The target is a LURP-one-related family protein from Vagococcus: MKKLYLKQQVFSFRDRFTIKDEREQDLYYVSGSIISLNKKLTIHDSTNQEVARIEEKLFKWLPQFSLVIANQEVAIIKKKLTFLKPSYVLEGTDITARGDFLSMNFTLARRGKSIATIKKAWFSWGDSYEISILDSEAELLTLGLVLAINFITNQESTTNTVNN

The starting design is a minibinder of 83 residues: EEELVEELLEILEERGLDIDDDDLDEEEFVEAVEEFVETLDDDFKFQRGTGTDKNGNPYKFVSILKKDDGSDNYSPLLYFRKN

Co-folded model of the target and the binder:
Amino acid sequence: MKKLYLKQQVFSFRDRFTIKDEREQDLYYVSGSIISLNKKLTIHDSTNQEVARIEEKLFKWLPQFSLVIANQEVAIIKKKLTFLKPSYVLEGTDITARGDFLSMNFTLARRGKSIATIKKAWFSWGDSYEISILDSEAELLTLGLVLAINFITNQESTTNTVNN
Amino acid sequence: EEELVEELLEILEERGLDIDDDDLDEEEFVEAVEEFVETLDDDFKFQRGTGTDKNGNPYKFVSILKKDDGSDNYSPLLYFRKN
Repeated sequence: MKKLYLKQQVFSFRDRFTIKDEREQDLYYVSGSIISLNKKLTIHDSTNQEVARIEEKLFKWLPQFSLVIANQEVAIIKKKLTFLKPSYVLEGTDITARGDFLSMNFTLARRGKSIATIKKAWFSWGDSYEISILDSEAELLTLGLVLAINFITNQESTTNTVNN
Repeated sequence: EEELVEELLEILEERGLDIDDDDLDEEEFVEAVEEFVETLDDDFKFQRGTGTDKNGNPYKFVSILKKDDGSDNYSPLLYFRKN
């Protein structure tokens, strides 16, 4: 089991932030796209090589993100239509995500077996998300999902103008 | 309530509209939601509009609201947003 830590914060598309292990070593760097309506987050490893990215799909009534690993779309992260509690589907995979996505307390499973868990935790740099990886092959997918949900949640603070 | 979600999804399916489809026509979706709200009792209200996200990018929205008990005020039940 491997534990990763991501600081609990709102992303700046001009800044880079890190994902650390429990020994505080920087394992991944995440940066956002500066450009326009098509929002993108890119994950680099310690050698500054892109290992994954998520890309917002435009012109959708419910949020969707493409998850790309090794230049291949391995999943589409879709927010489902729900009454109050958000729910997400990983289209293109046999992985399910269940739990409380508003509090970031959820589990990924494949065929009924837990492969990753996410919860809030304290870490040396403050309030964090703790990401426990039970299946090492799901590490990048789990990171991509966490980033996408965090991004979607932070976009909900807006100003509406009614045009009826 | 989960029953409202199920009813809306059934109406969309009957019209051949998939909310996740890349080719979903915006006006067909908006009209379907508005017509669905018209089948509901007087406590429900349809809204559409625009907004600006945290990054300054414009979006469009569609909402279904329900009248609060003992009030002339409405609270949102379902909300759809598209950049």

The site includes three stretches of the target: Phe59 to Leu62, Leu81 to Leu84, and the C-terminal segment from Gln155 to Asn164. All structures and binding outcomes here are computed, not measured. Each variant is built on the baseline, the best design so far, and compared with it. Changes always refer to the binder.

G49T adds a branched side chain in the binder's first strand. The starting design has no reliable placement on the target, so Gly49 has no assignable contacts. The variant is predicted to be a poorer binder. Its placement is also uncertain, and the change is dropped.

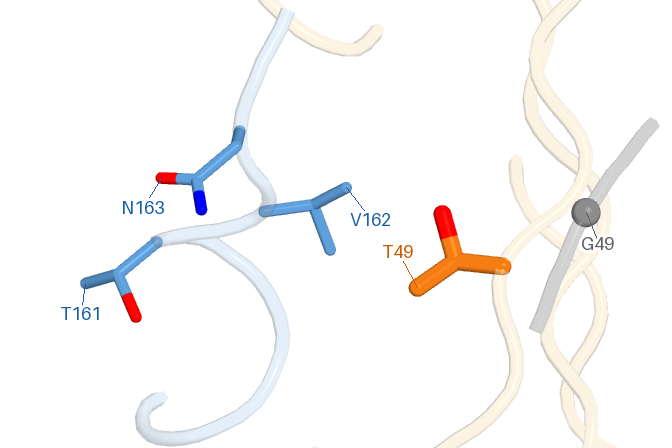
G49T near target Thr161, Val162 and Asn163, with the old side chain gray, the new one orange and target residues blue. Here and below, any dashes link polar atoms that lie close in one sampled model; the discussion ignores those that don't recur across predictions.

Y59K replaces an aromatic ring in the second strand, likewise without known partners, with a flexible, positive side chain. With it in place, the model suggests weaker binding. No dependable complex emerges to explain why, and binder Tyr59 stays.

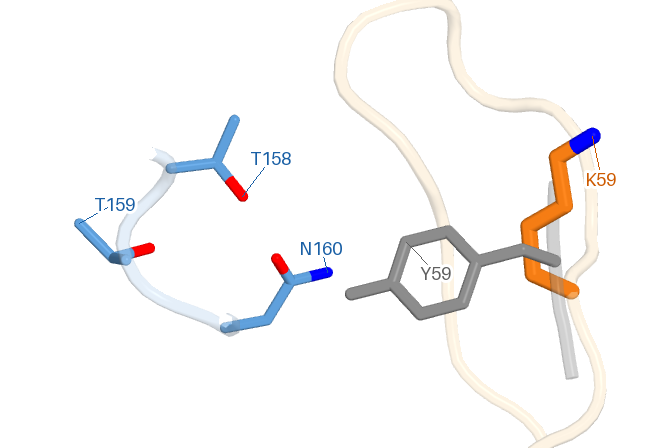
Y59K beside target Thr158, Thr159 and Asn160.

Y79L removes the ring and hydroxyl of Tyr79 in the third strand, whose contacts are also undefined. Once it is made, the binder is expected to grip about as tightly as the baseline. A tie between two uncertain complexes says little, and the change is not kept.

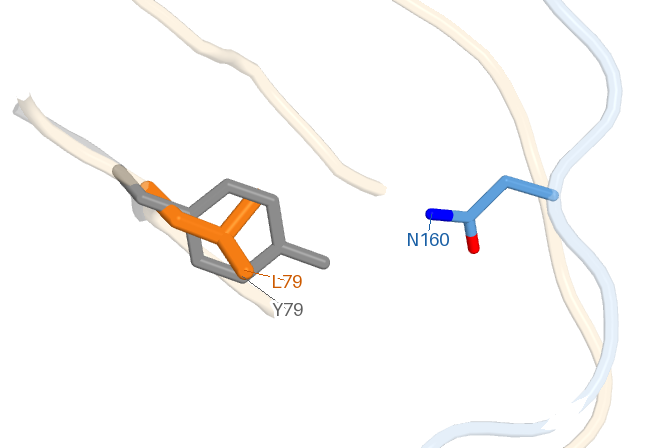
Y79L beside target Asn160.

G49Y returns to Gly49, still without assigned contacts, and installs a large ring. The complex is predicted to form less readily, and its geometry remains unsettled. Since threonine also loses, this position may have little room or need glycine's backbone freedom.

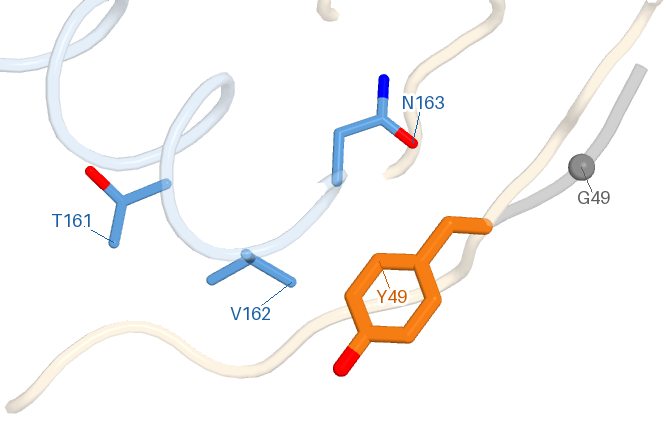
G49Y near target Thr161, Val162 and Asn163.

Consider K82L, which makes the third strand's Lys82, of unknown contacts, shorter and uncharged. It tends to worsen predicted binding. There is again no trustworthy structure to interpret, so lysine remains.

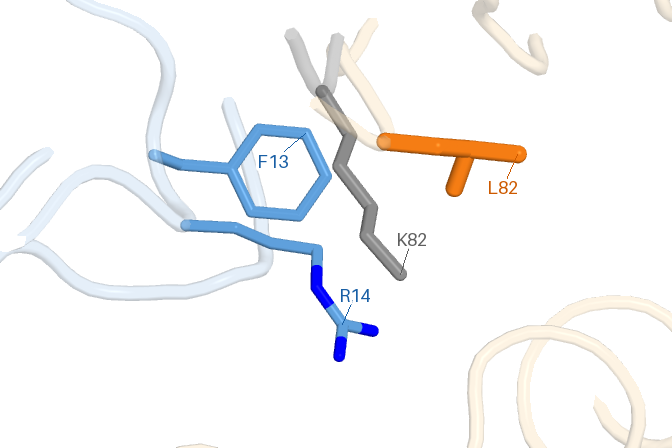
K82L near target Phe13 and Arg14, with the old binder overlaid on the new pose.

F29R puts a charge in the second helix in place of Phe29, which has no established partner. The substitution reduces predicted affinity and is discarded. Contacts offer no explanation, though losing a hydrophobic ring could disturb the binder's own packing.

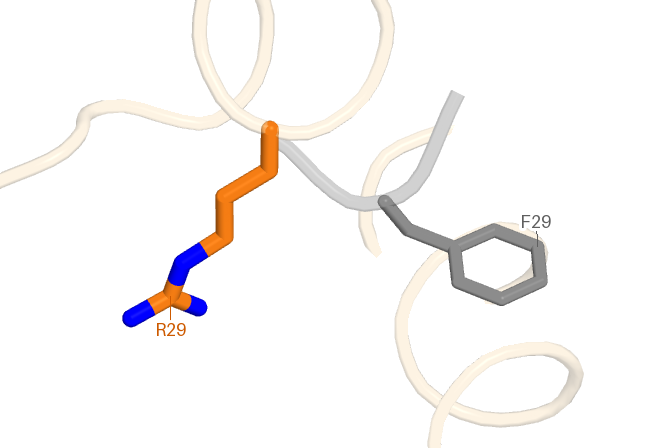
F29R with the old binder overlaid on the new pose and no target residue near enough to draw.

K82R keeps the positive charge of Lys82, whose partners remain undefined, but carries it on a flat guanidinium group. This variant behaves as an improved binder in the prediction, and a credible complex appears. Arg82 hydrogen-bonds to the backbone of target Phe59 and lies against target Phe59, Lys60 and Trp61. Guanidinium can both donate hydrogen bonds and rest against aromatic rings, which may explain its advantage over lysine and leucine. K82R enters the baseline.

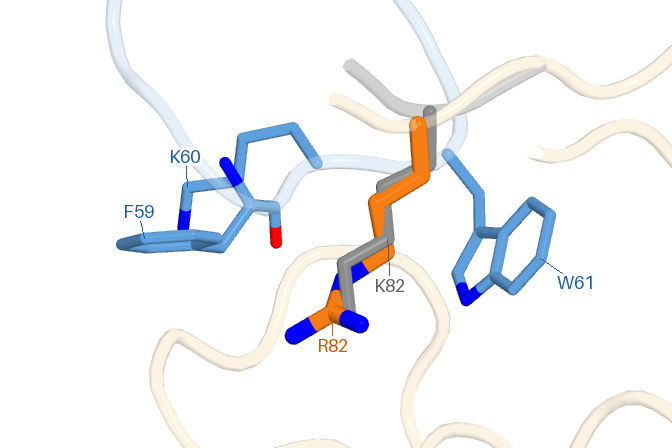
K82R with target Phe59, Lys60 and Trp61.

K60M alters the second strand, where binder Lys60 only grazes target Trp61. With methionine there, the modelled binder plausibly binds much the same. Met60 packs against Trp61, but binder Glu26 stops doing so. One contact seems to be traded for another, and the baseline stands.

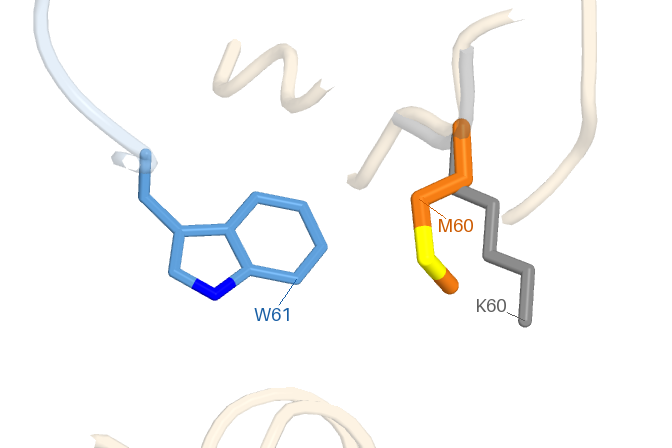
K60M beside target Trp61.

Q47T/T52N/K54L/N55L reworks the first strand and the following loop. In the baseline, binder Gln47 rests on target Val162, Thr52 makes a backbone hydrogen bond with target Thr158, Lys54 contacts target Glu156, and Asn55 contacts target Phe13. With these changes, the binder is expected to grip far more loosely. The complex loses its defined arrangement, and the set is dropped. Two leucines may suit this polar loop poorly, but no single change can be blamed.

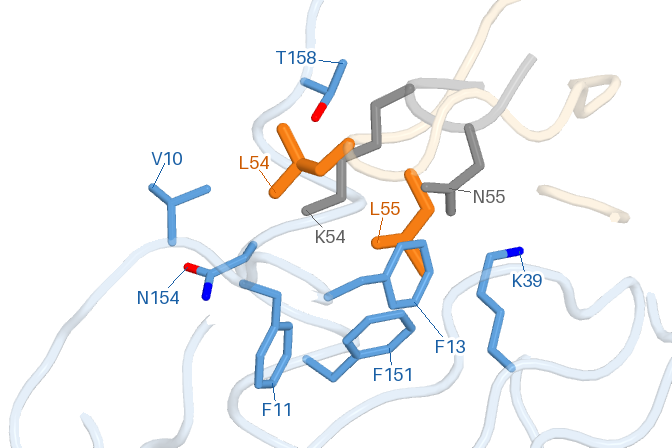
K54L and N55L amid target residues including Val10, Phe11, Phe13, Lys39 and Thr158.

D22P/F29I/D53N/Y79F touches several parts of the interface. Binder Asp22 and Asp53 form salt bridges with target Lys60 and Lys39, respectively, while Phe29 leans on target Trp61 and Tyr79 brushes target Asn160. The complex is predicted to form much less readily, with no reliable placement left. Removing both carboxylates rules out those salt bridges, a plausible cost, though the lost ring and hydroxyl could matter too. None of the changes is kept.

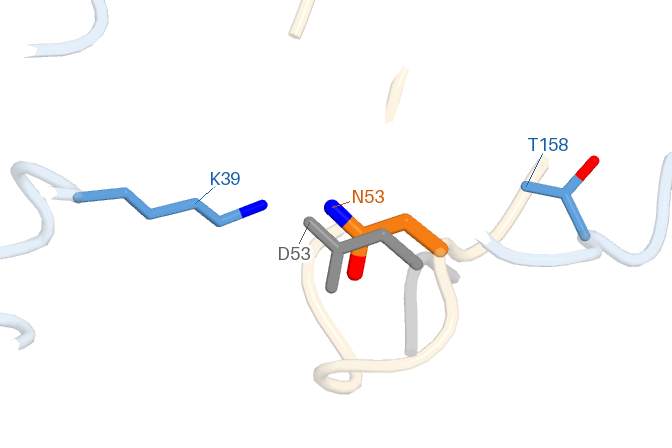
D53N near target Lys39 and Thr158.

Consider R48K in the first strand, where Arg48 pairs backbone to backbone with target Asn163 and makes another backbone hydrogen bond with target Asn164. It leaves predicted binding essentially alone. Lys48 preserves both bonds, as one might expect when the main chain does the work. The baseline retains arginine.

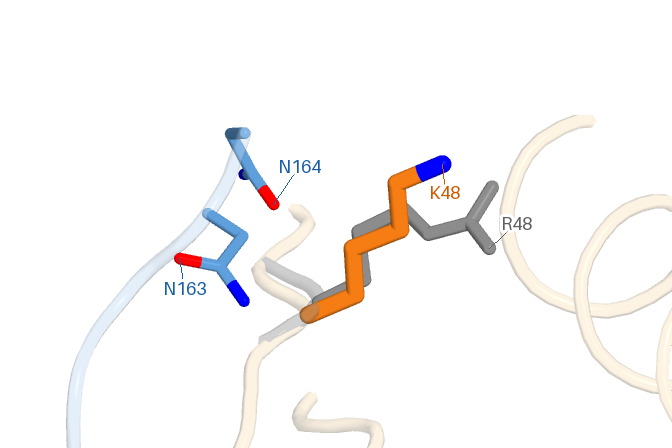
R48K beside target Asn163 and Asn164.

R82M removes the guanidinium from the residue that packs against target Phe59, Lys60 and Trp61 and bonds to the Phe59 backbone. The substitution reduces predicted affinity, and the binder's placement becomes uncertain again. Arginine stays, having outperformed lysine, leucine and methionine, which suggests that neither charge nor a hydrophobic chain alone is enough.

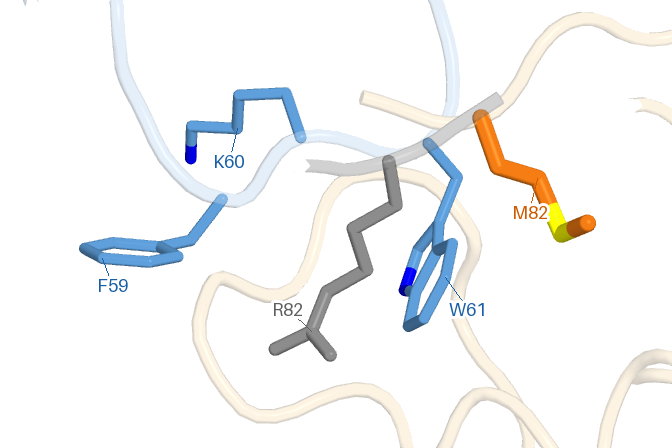
R82M with target Phe59, Lys60 and Trp61.

K54A shortens the loop residue that rests against target Glu156. The variant behaves in the model as roughly equivalent to the baseline. Ala54 hardly reaches Glu156, so the lysine's contact probably contributes little. The change is not adopted.

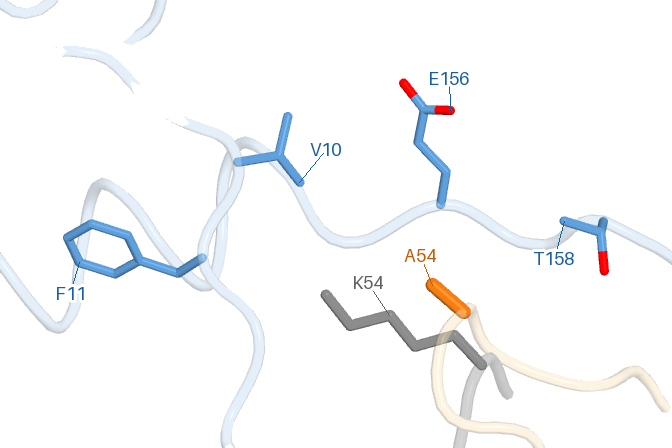
K54A near target Val10, Phe11, Glu156 and Thr158.

E1W places a bulky ring at the binder's N-terminus, where Glu1 contacts target Phe83. With tryptophan there, the prediction points to weaker binding. Pairing two aromatic rings might look attractive, but no dependable complex results and the contacts do not explain the loss. Glu1 stays.

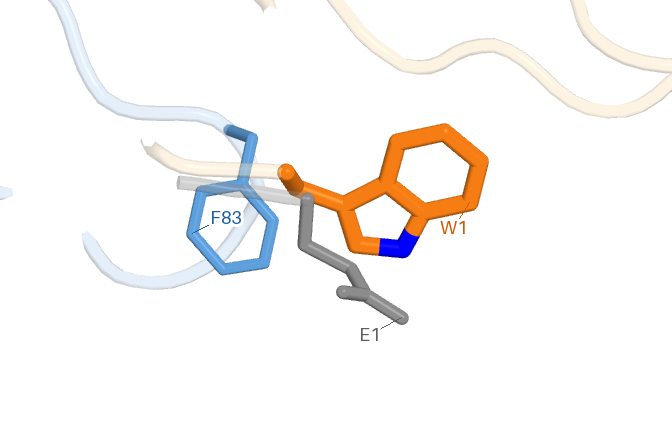
E1W near target Phe83.

V62T swaps a methyl for a hydroxyl in the second strand, where binder Val62 packs against target Trp61. The binder is expected to hold on about as tightly as the baseline. Thr62 makes only glancing contact with the ring, so this spot seems to tolerate a little polarity. Valine is retained.

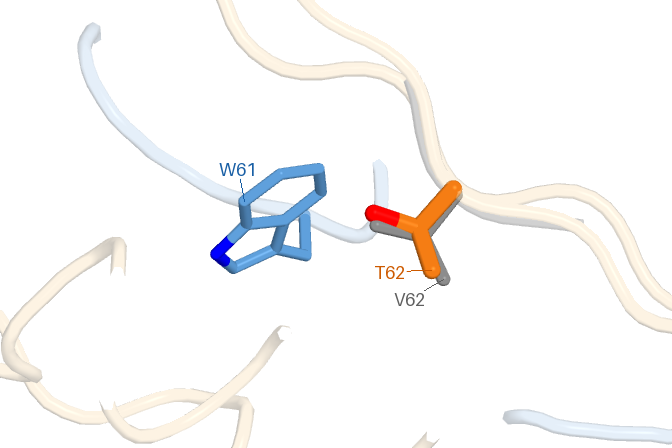
V62T beside target Trp61.

F80M changes the third strand, where binder Phe80 sits against target Trp61, Leu62 and Leu81. The complex is predicted to form far more readily. Met80 keeps the two leucines but gives up Trp61, and binder Arg81 loses its backbone hydrogen bond to that tryptophan. In exchange, binder Leu4 and Phe36 reach target Phe83, and binder Leu8 reaches target Leu81. The slimmer, flexible methionine probably lets the helices settle against this hydrophobic loop, so a change's benefit can lie well beyond its own contacts. F80M joins the baseline.

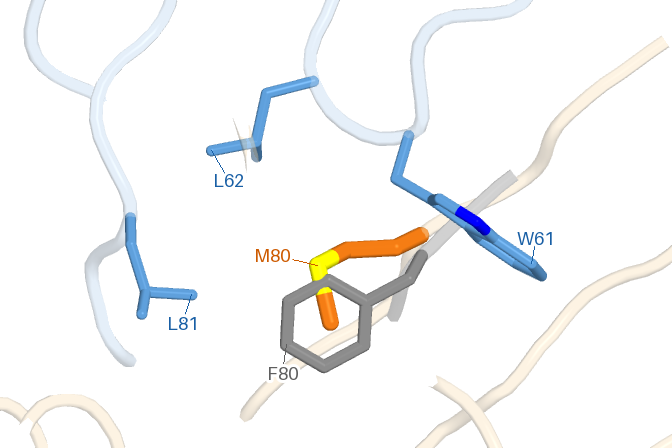
F80M with target Trp61, Leu62 and Leu81.

Consider L4K/E13D/E26P/N55D. In the first helix, Leu4 lies against target Phe83 and Glu13 has no consistent partner. Glu26 in the second helix skims target Trp61, and loop residue Asn55 now rests on target Ile34. Together the changes improve predicted binding and are kept. Lys4 still packs against Phe83, presumably through its hydrocarbon stem, Asp13 has no lasting contact, and Pro26 remains at the fringe of Trp61. Asp55 forms a salt bridge with target Lys39, while binder Arg82 loses its hydrogen bond to target Phe59. The new charge pair is an appealing explanation, but no variant tests it alone.

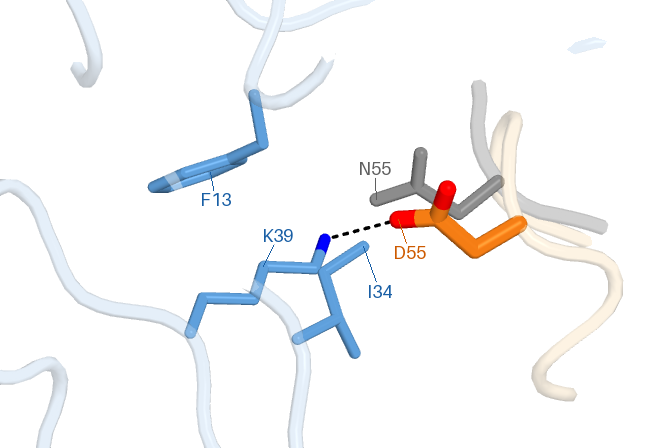
N55D near target Phe13, Ile34 and Lys39.

The best design overall carries L4K/E13D/E26P/N55D/F80M/K82R. It is predicted to bind far better than the starting design, with a confidently modelled interface: EEEKVEELLEILDERGLDIDDDDLDPEEFVEAVEEFVETLDDDFKFQRGTGTDKDGNPYKFVSILKKDDGSDNYSPLLYMRRN

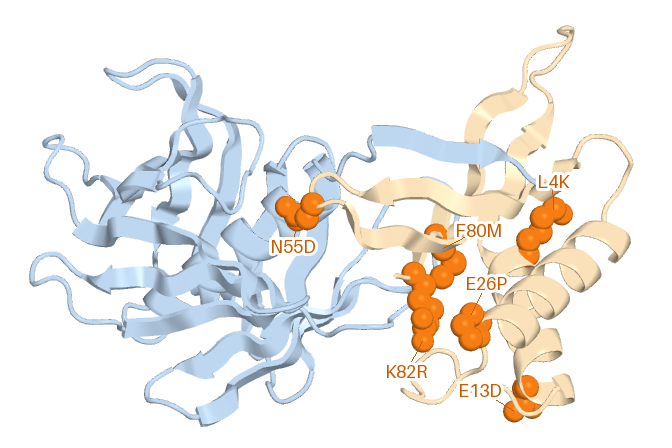
The whole final complex, with the target pale blue, the binder pale orange and side chains that differ from the start as orange spheres.

The predictions favor a binder that covers both of the target's hydrophobic loops. Around target Phe59 to Leu62, they prefer arginine at binder position 82, whose packing persists even without its hydrogen bond, supported by the nonpolar Ile19, Phe29, Val30 and Val62 on target Trp61. Flexible methionine is favored over phenylalanine at binder position 80, against target Leu62 and Leu81. The loop bearing target Leu81 to Leu84 is met by hydrocarbon from binder Lys4, Val5, Leu8, Leu9, Phe36, Ile64, Leu77 and Leu78.

Along the target's C-terminal segment, the model favors backbone pairing, with binder Arg48 opposite target Asn163 and Thr50 opposite target Thr161, and glycine between them at position 49. Binder Tyr59 and Tyr79 hydrogen-bond to target Asn160, and binder Phe61 packs alongside. Acidic side chains meet the target's lysines: binder Asp20 pairs with Lys78, Asp22 with Lys60, and both Asp53 and Asp55 with Lys39, although their individual contributions are untested.

Binder positions 48, 54, 60 and 62 tolerate the replacements tried, without predicted gain. The predictions argue against threonine or tyrosine at 49, lysine at 59, arginine at 29, tryptophan at 1, and giving up arginine at 82. They also disfavor the combined changes that strip the carboxylates from 22 and 53, or that put leucines at 54 and 55 while altering the first strand.